# Substitutions in a minibinder against a cyanobacterial metal-dependent hydrolase

The target was a metal-dependent hydrolase from Cyanobacteriota, or possibly one domain of it.

Target sequence: MADSSEQLELFSPETAALPDYRIRESDRARHVSIKVHLNGQVEVVVPLGFDQRQVPELLHRRRDWLWRSRQRLAHQTAGLTDDHFEEKPGQIEVRSRHQTWQIQYQPATTRTLAMTQSGPHTLLLRGAVDNSAACADLLRQWLSRKARAEFAPWLRELSFVINLPFSRVSIRGQKTRWASCSSNKDISLNYKLLFLPPELVHYVFVHELCHTVHMNHSAAFWQLVEEKQPGHQQFRDEIRDGWQYVPRWVEE

Starting binder sequence: QDKFFEEYLLKHLLSFARMLAWFRKQGGGDPEQRKKKMKQLEEYMKEIEEMMKNPPDLFKITVDVKKK

Folding the sequences together gives this model.
């Protein structure tokens, strides 16, 4: 699930009525958080036993932030196809490579589900295609393979050019991170980066490569990021909203 | 699946070729830095060779469907 939780203390003057919202109690929540989902729905996550009568006031105090967050999502989801929100997609936008992949489904009586590339940028799923969860699982496996194919060579080349060596790269499907770097200089990349524009992917790569030198987000770290990618601040701001590019079916 | 792996391998070989071309154009400079760069190229080629010998399991494209 894309997580767009932000600091709740940012406001601008606003007279708009509060949006519709849902409350979810979570035994893992340690504080109240407000989430604005890609479809514009507002969800408030509260700890167990929290007095839910406080939620309207909390939302009111954050109404400027809510308004800005919903406007950002509305602008950023403009032009996204209906398939972005569908349970079983008809196409996949691999924005990082400027590719649109078509997904064809061919039912068969078998209990298996197989995927082949049936043409340039065309995938065919054949078999038990009425099982949307199984289709999504297979497509996520394809995304992982696609990400490894596109990103591993890309990261190696970038690492070489900007002189920030790393050890290994792996592809994962983290829910809340685009990437990570270990103290051993092993880099983990999220296959969901495939959905981002290439300039954001580039920024994530530079950011993680800089972690091979500075493990925390110190002043020295950000100085190195600016050295390796002048003007990085705009991508730093934009990456916060990058989860909007990830289709719902990927998150389940 | 063999075609998919061949495309992956080609992308790595092309990346390596571009790195080597870049390295040649950056002639001169600190000898120790160039030695480190050459080692980096050698290690990447070894990585590609290992990939050819032991293709990752991630290239499987058929699964049994689990009934929900």
């Amino acid at each position: 699930m894309a997580d767009s939780s932000e600091q709740l203390e940012l406001f601008s003057p606003e007279t708009a009525a509060l949006p519709d919202y849902r409350i979810r109690e979570s035994d893992r929540a340690r504080h109240v958080s407000i989430k604005v989902h890609l479809n514009g729905q507002v969800e408030v996550v509260v700890p167990l036993g929290f007095d839910q009568r406080q939620v309207p006031e909390l939302l009111h105090r954050r109404r400027d932030w809510l308004w800005r967050s919903r406007q950002r999502l509305a602008h950023q989801t403009a032009g996204l196809t209906d398939d972005h929100f569908e349970e079983k997609p008809g196409q996949i936008e691999v924005r990082s490579r400027h590719q649109t992949w078509q997904i064809q489904y061919q039912p068969a009586t078998t209990r298996t589900l197989a995927m082949t590339q049936s043409g340039p940028h065309t995938l065919l799923l054949r078999g038990a295609v009425d099982n949307s969860a199984a289709c999504a699982d297979l497509l996520r496996q394809w995304l992982s393979r696609k990400a490894r194919a596109e990103f591993a060579p890309w990261l190696r080349e970038l690492s070489f050019v900007i002189n920030l060596p790393f050890s290994r790269v792996s592809i994962r499907g983290q829910k809340t991170r685009w990437a990570s770097c270990s103290s051993n200089k092993d880099i983990s990349l999220n296959y969901k980066l495939l959905f981002l524009p290439p300039e954001l992917v580039h920024y994530v790569f530079v950011h993680e490569l800089c972690h091979t030198v500075h493990m925390n987000h110190s002043a020295a770290f950000w100085q190195l990021v600016e050295e390796k990618q002048p003007g990085h601040q705009q991508f730093r701001d934009e990456i916060r909203d990058g989860w909007q590019y990830v289709p719902r079916w990927v998150e389940e | 699946q063999d075609k998919f792996f061949e495309e992956y391998l080609l992308k790595h070989l092309l990346s390596f070729a571009r790195m080597l071309a870049w390295f040649r154009k950056q002639g001169g400079g600190d000898p120790e830095q160039r030695k480190k760069k050459m080692k980096q190229l050698e290690e990447y080629m070894k990585e590609i060779e290992e990939m050819m010998k032991n293709p990752p399991d991630l290239f499987k494209i058929t699964v049994d469907v689990k009934k929900k």

All structures and changes in binding described here were computed predictions, and none was checked by experiment.

## 1. Arg18→Met

Arg18, in the binder's first helix, lay against the target's Glu157 and formed a salt bridge with it. With methionine there, predicted affinity was lower, and the starting design remained the current lead.

Met18 only grazed Glu157, and the binder's Lys11 ended up near the like-charged target Arg97. Methionine is long but uncharged, so losing the salt bridge was the likely cost.

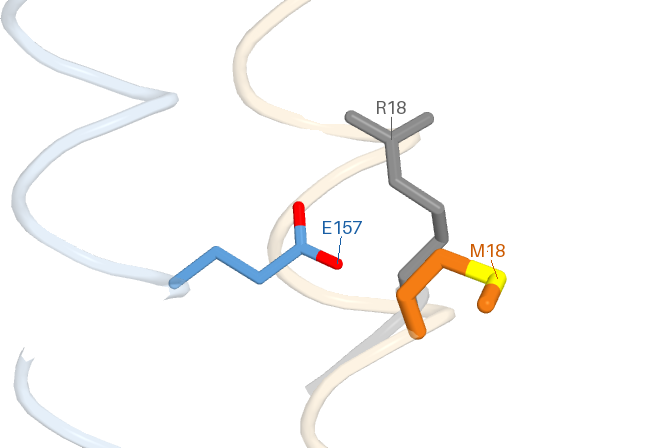
Arg18→Met beside the target's Glu157, with the old side chain in gray, the new one in orange and the target in blue. Dashes in these pictures mark polar contacts in a single prediction; only those that persist from model to model count as bonds in the text.

## 2. Phe4→Val + Trp22→Met

In the first helix, Phe4 rested on the target's Arg145, and Trp22 covered its Phe160 and Val161. The pair was predicted to be neutral and was not kept.

Val4 made only a glancing contact with target Gln117, while the binder's Phe59 gained packing on target Trp142. Met22 reached the same partners as tryptophan, suggesting that a flexible hydrophobic side chain could stand in for the large ring.

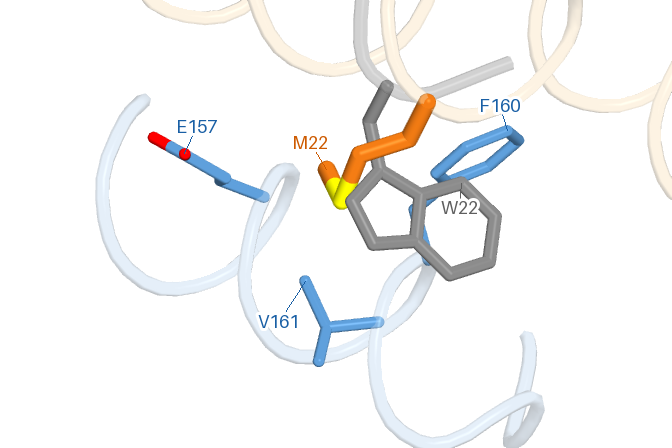
Trp22→Met with the target's Glu157, Phe160 and Val161.

## 3. Glu7→Asp + Leu41→Met

Glu7, in the first helix, had no lasting contact with the target, while Leu41, in the second, leaned on target Phe160. Predicted affinity was about the same, so the current lead stood.

Asp7 also stayed out of the interface, and Met41 still met Phe160. Both substitutions preserved the side chain's general character, which probably explains the tolerance. A hydrogen bond from binder Lys37 to target Asn163 disappeared without an evident net cost.

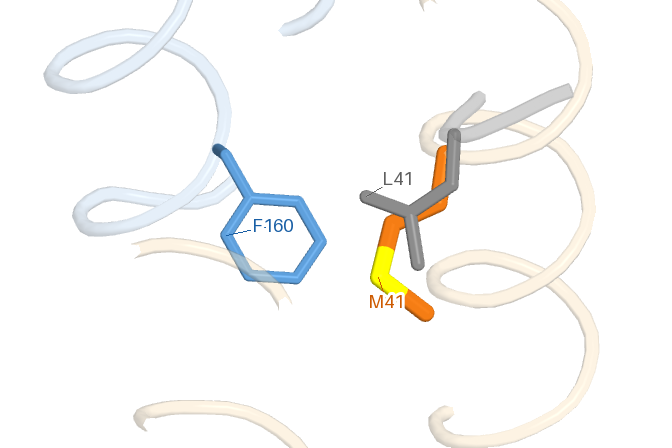
Leu41→Met next to the target's Phe160.

## 4. Phe4→Val + Leu58→Ile

Both binder residues contacted the target's Arg145: Phe4 by packing, and Leu58, in the loop after the second helix, through a backbone hydrogen bond. This variant was expected to be a stronger binder and became the current lead.

The binder shifted, with Ile58 nestling against target Arg145, Lys146 and Ala149, and Val4 just brushing Arg97, Gln99 and His121. Binder Phe5 now lay on target Ala149 and Glu150, and binder Tyr8 moved from Ala149 to Arg97. The salt bridge from binder Lys11 to Glu150 was lost.

Isoleucine may suit a surface formed by alanine and the aliphatic stems of arginine and lysine, and the smaller Val4 may have let the helix resettle. Phe4→Val had been part of a neutral pair earlier, but neither substitution was tested alone, so the credit cannot be divided.

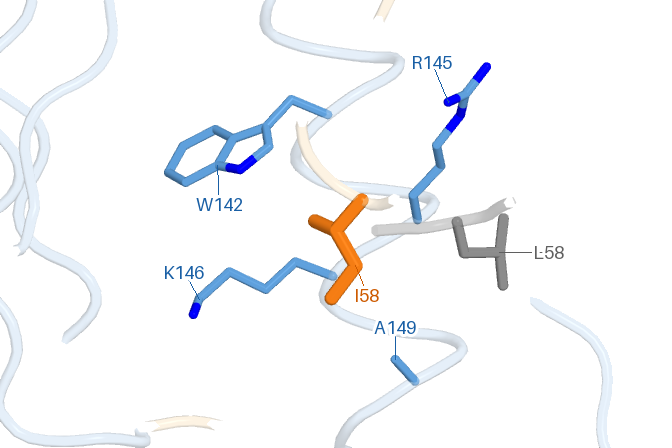
Leu58→Ile among the target's Trp142, Arg145, Lys146 and Ala149, with the old binder laid onto the new pose.

## 5. His12→Trp + Phe23→Tyr

In the first helix, His12 sat against target Pro153 and Trp154 and hydrogen-bonded to Glu157, while Phe23 touched target Phe160. The combination was predicted to be deleterious and was dropped.

Trp12 contacted the same residues without the hydrogen bond, and Tyr23 stayed on Phe160. Farther off, binder Val63 lost its packing on target Leu113. The missing hydrogen bond was a plausible cause, though the new hydroxyl on Tyr23 could also have contributed.

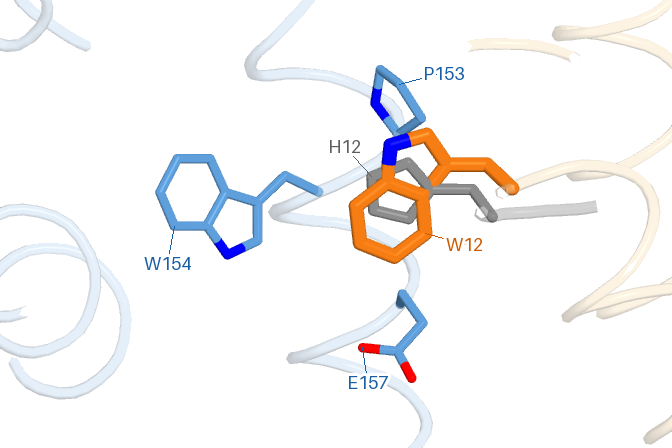
His12→Trp with the target's Pro153, Trp154 and Glu157.

## 6. Ser15→Thr + Gln40→Met

Ser15, in the first helix, hydrogen-bonded to target Glu157, and Gln40, in the second, skimmed target Phe160. Predicted affinity hardly changed, and neither substitution was carried forward.

Thr15 traded the hydrogen bond for packing on target Pro153 and Glu157, while Met40 spread over Phe160, Asn163 and Pro165. The pose moved: binder Phe5 left target Ala149 and Glu150, and binder Lys11 regained its salt bridge. These gains and losses may have roughly cancelled.

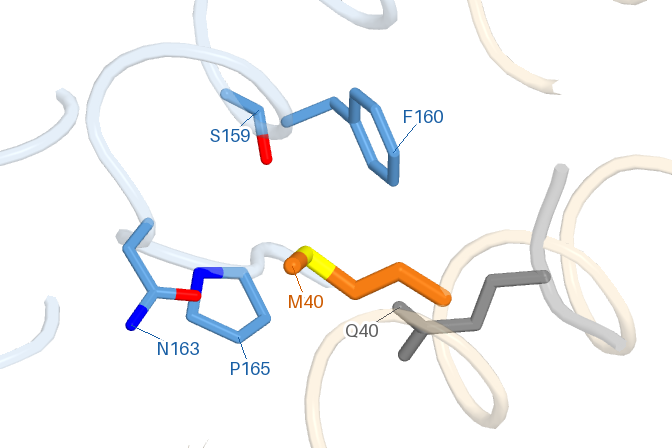
Gln40→Met near the target's Ser159, Phe160, Asn163 and Pro165.

## 7. Val63→Pro

Val63, in the binder's strand, paired backbone to backbone with target Leu113 and also packed against it. The proline variant was expected to be a weaker binder and was set aside.

Pro63 scarcely reached Leu113, and the neighboring backbone bond between binder Ile61 and target Met115 was lost too. Proline has no amide hydrogen and fits poorly in a regular strand, so it probably disrupted the pairing beyond its own position.

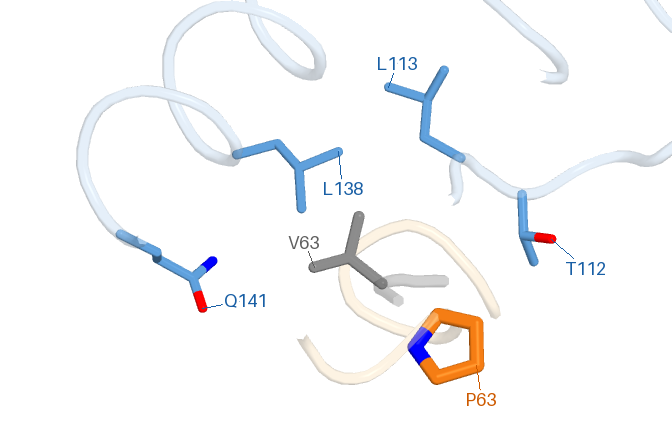
Val63→Pro with the target's Thr112, Leu113, Leu138 and Gln141.

## 8. Leu41→Ile + Pro56→Phe

The binder's Leu41 rested on target Phe160, and its loop residue Pro56 lightly touched target Ala149. Predicted affinity fell, leaving the current lead in place.

Ile41 kept the Phe160 contact, but Phe56 found no steady partner, and the pose shifted. Branching near the backbone makes isoleucine less favorable in a helix than leucine, and removing proline can loosen a loop. Either could have mattered, and the contacts did not settle which.

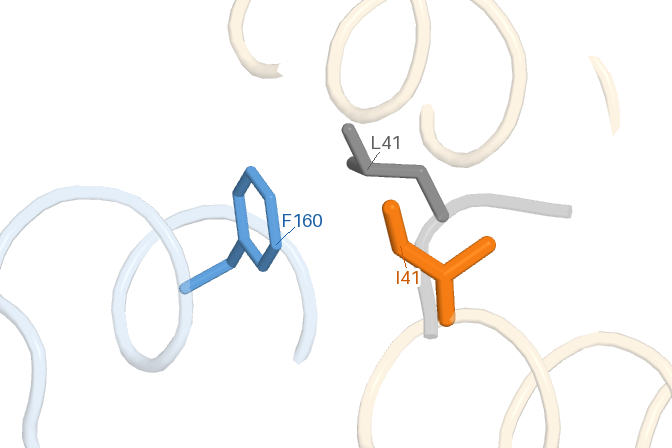
Leu41→Ile beside the target's Phe160.

## 9. Lys60→Asn

Lys60, in the loop just before the binder's strand, hydrogen-bonded through its backbone to target Arg145. Asparagine was predicted to be beneficial, and this variant became the current lead, retaining Val4 and Ile58.

Asn60 made the same backbone bond, and the only added contact was a distant one, between binder Gln40 and target Phe160. The contacts therefore explained little. Removing a positive charge near Arg145 may have helped, or asparagine may have suited the loop's shape.

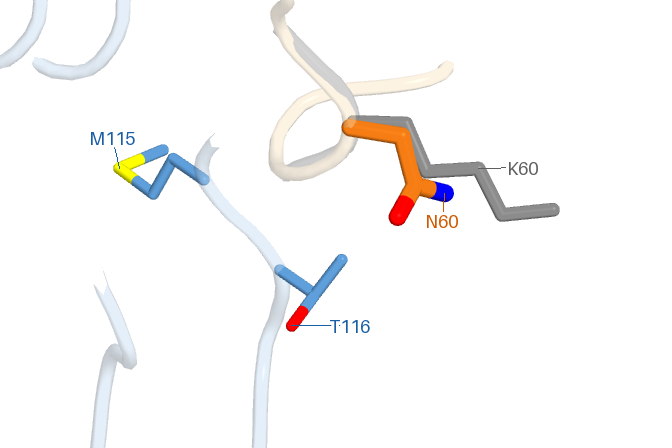
Lys60→Asn near the target's Met115 and Thr116.

## 10. Lys37→Glu + Asp57→Glu

Lys37, in the second helix, lay along target Phe160 and hydrogen-bonded to Asn163. In the binder's loop, the backbone of Asp57 bonded to target Arg145. Together the substitutions lowered predicted affinity and were discarded.

Glu37 still touched Phe160 but lost Asn163, while Glu57 formed a salt bridge with Arg145 in place of the backbone bond. The pose also moved. An exposed salt bridge may have been poor compensation for bonds that helped position the binder, although variant 3 had tolerated losing the one to Asn163.

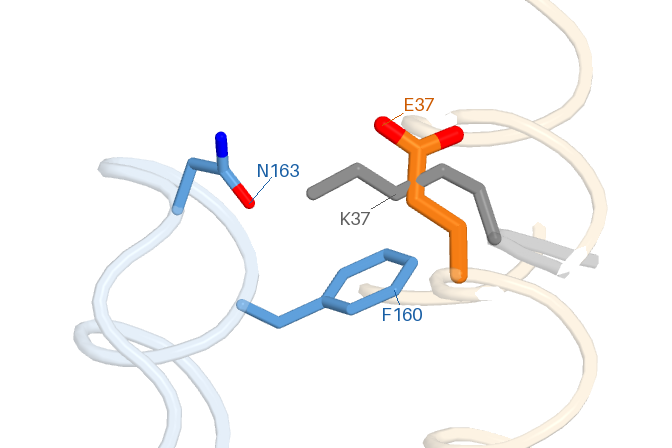
Lys37→Glu with the target's Phe160 and Asn163.

## 11. Tyr8→Lys + Thr62→Leu

Tyr8, in the first helix, packed against target Arg97 and Glu150 and hydrogen-bonded to the latter's backbone. Thr62, in the strand, contacted target Thr112 and Ala114. This variant was expected to be a far weaker binder and was not kept.

In a shifted pose, Lys8 touched only target Ala149, and Leu62 only Ala114. Lysine lacks tyrosine's broad ring and might be repelled by Arg97, while leucine lacks the β-branching that suits threonine to strands. Both changes may have contributed.

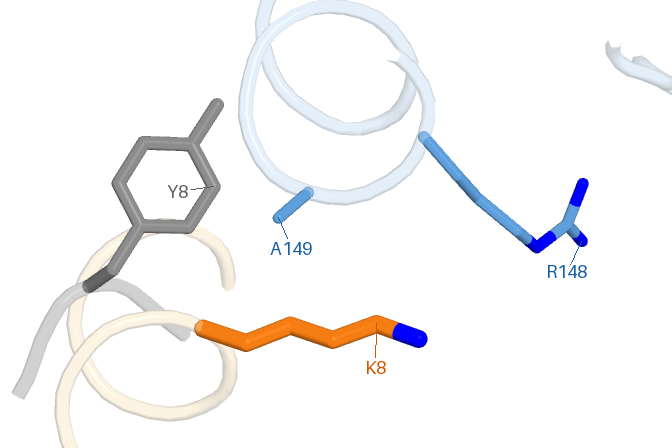
Tyr8→Lys near the target's Arg148 and Ala149, with the old binder laid onto the new pose.

## 12. Phe5→Asn + Thr62→Tyr

The binder's Phe5 covered target Ala149 and Glu150, and its Thr62 lay against target Thr112 and Ala114. Predicted affinity was much lower, so the current lead was unchanged.

Asn5 had no stable contact, Tyr62 retained only Thr112, and binder Tyr8 lost its hydrogen bond to the Glu150 backbone. A small polar residue probably could not replace the phenyl ring. However, both this variant and the previous one removed Thr62, so that loss could have accounted for much of either drop.

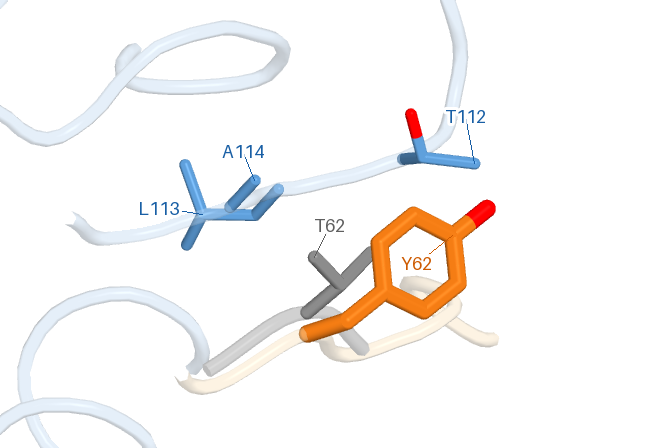
Thr62→Tyr with the target's Thr112, Leu113 and Ala114.

## 13. Tyr44→Arg

Tyr44, in the second helix, packed against the target's Arg156 and Phe160. Arginine was predicted to be strongly deleterious and was rejected.

The variant could not be placed reliably on the target, so its contacts were unknown. One reasonable inference is that it removed aromatic packing while bringing a positive charge close to Arg156.

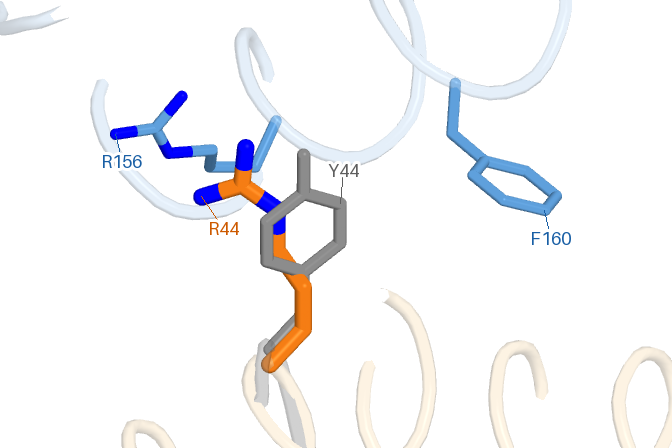
Tyr44→Arg beside the target's Arg156 and Phe160, with the variant laid onto the earlier design's pose.

## 14. His12→Trp

This time the binder's His12 was replaced alone. It had been touching target Pro153 and Trp154 and hydrogen-bonding to Glu157. Predicted affinity was lower, and histidine stayed.

Trp12 lay on target Ala152 and Pro153 and bonded to the Ala149 backbone, giving up Trp154 and Glu157. Tryptophan sat differently here than in variant 5 but lost the Glu157 hydrogen bond both times, suggesting that the site favored histidine's compact, polar ring.

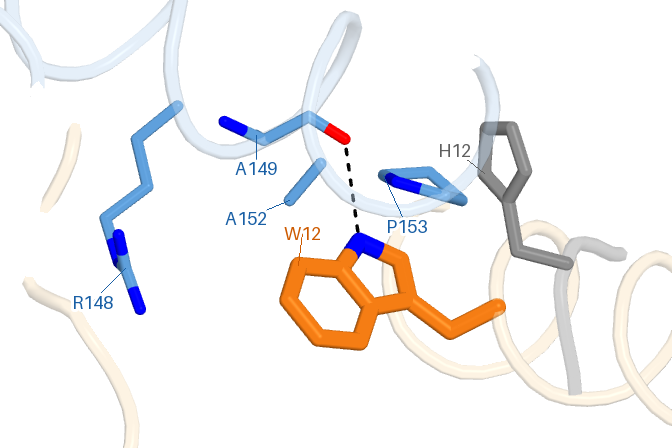
His12→Trp among the target's Arg148, Ala149, Ala152 and Pro153, with the old binder laid onto the new pose.

## 15. Tyr44→Phe + Ile58→Pro

The binder's Tyr44 contacted target Arg156 and Phe160, and its Ile58 covered target Arg145, Lys146 and Ala149. The variant was expected to bind more weakly and was not adopted.

As the pose shifted, Phe44 kept Arg156 but exchanged Phe160 for target Pro153, and Pro58 retained only a faint contact with Arg145. Lost loop packing was a plausible reason, though the missing tyrosine hydroxyl could not be ruled out.

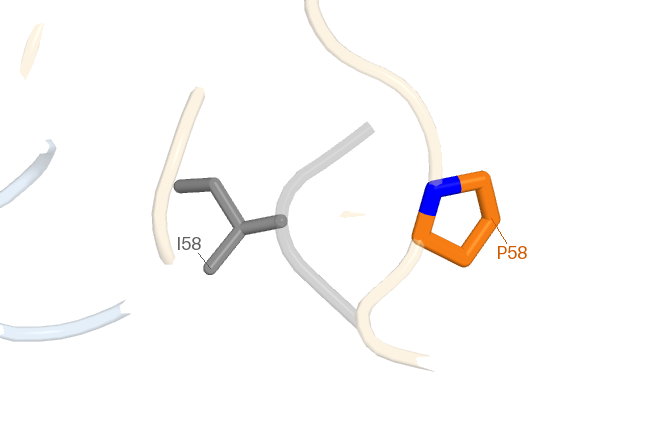
Ile58→Pro with the old binder laid onto the new pose and no target residue near enough to draw.

## The best design and what this target wants

Variant 9 was the best overall, carrying Phe4→Val + Leu58→Ile + Lys60→Asn. Its predicted affinity was higher than that of the starting design, and its interface was modelled with confidence.

Final binder sequence: QDKVFEEYLLKHLLSFARMLAWFRKQGGGDPEQRKKKMKQLEEYMKEIEEMMKNPPDIFNITVDVKKK

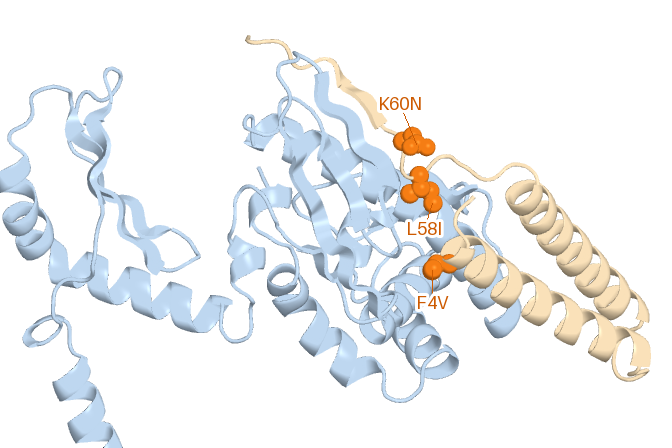
The final complex, with the target in pale blue, the binder in pale orange and the side chains changed from the start as orange spheres.

The predictions favored a binder strand paired with the target's backbone, with Ile61, Val63 and the adjoining Val65 bonded to target Met115, Leu113 and Arg111. β-Branched side chains appeared to suit this stretch, including Thr62, although it was never changed alone. In the preceding loop, the favored design had hydrophobic Ile58 and Phe59, neutral Asn60 and backbone hydrogen bonds to target Arg145.

On the first helix, the predictions favored a small Val4 in combination with Ile58, aromatic Phe5 and Tyr8 near target Glu150, and a compact hydrogen-bonding His12 facing target Glu157. The binder's Met19, Phe23, Lys37, Gln40, Leu41 and Tyr44 surrounded target Phe160, largely with nonpolar surface. Methionine was tolerated at binder positions 22, 40 and 41 within paired substitutions, without a predicted gain.

The clearest things to avoid, each predicted to be deleterious alone, were arginine at binder position 44, proline at 63, tryptophan at 12 and, in the starting design, methionine in place of Arg18. Replacing Phe5 or Tyr8 with a polar residue while enlarging Thr62 also carried a large predicted cost.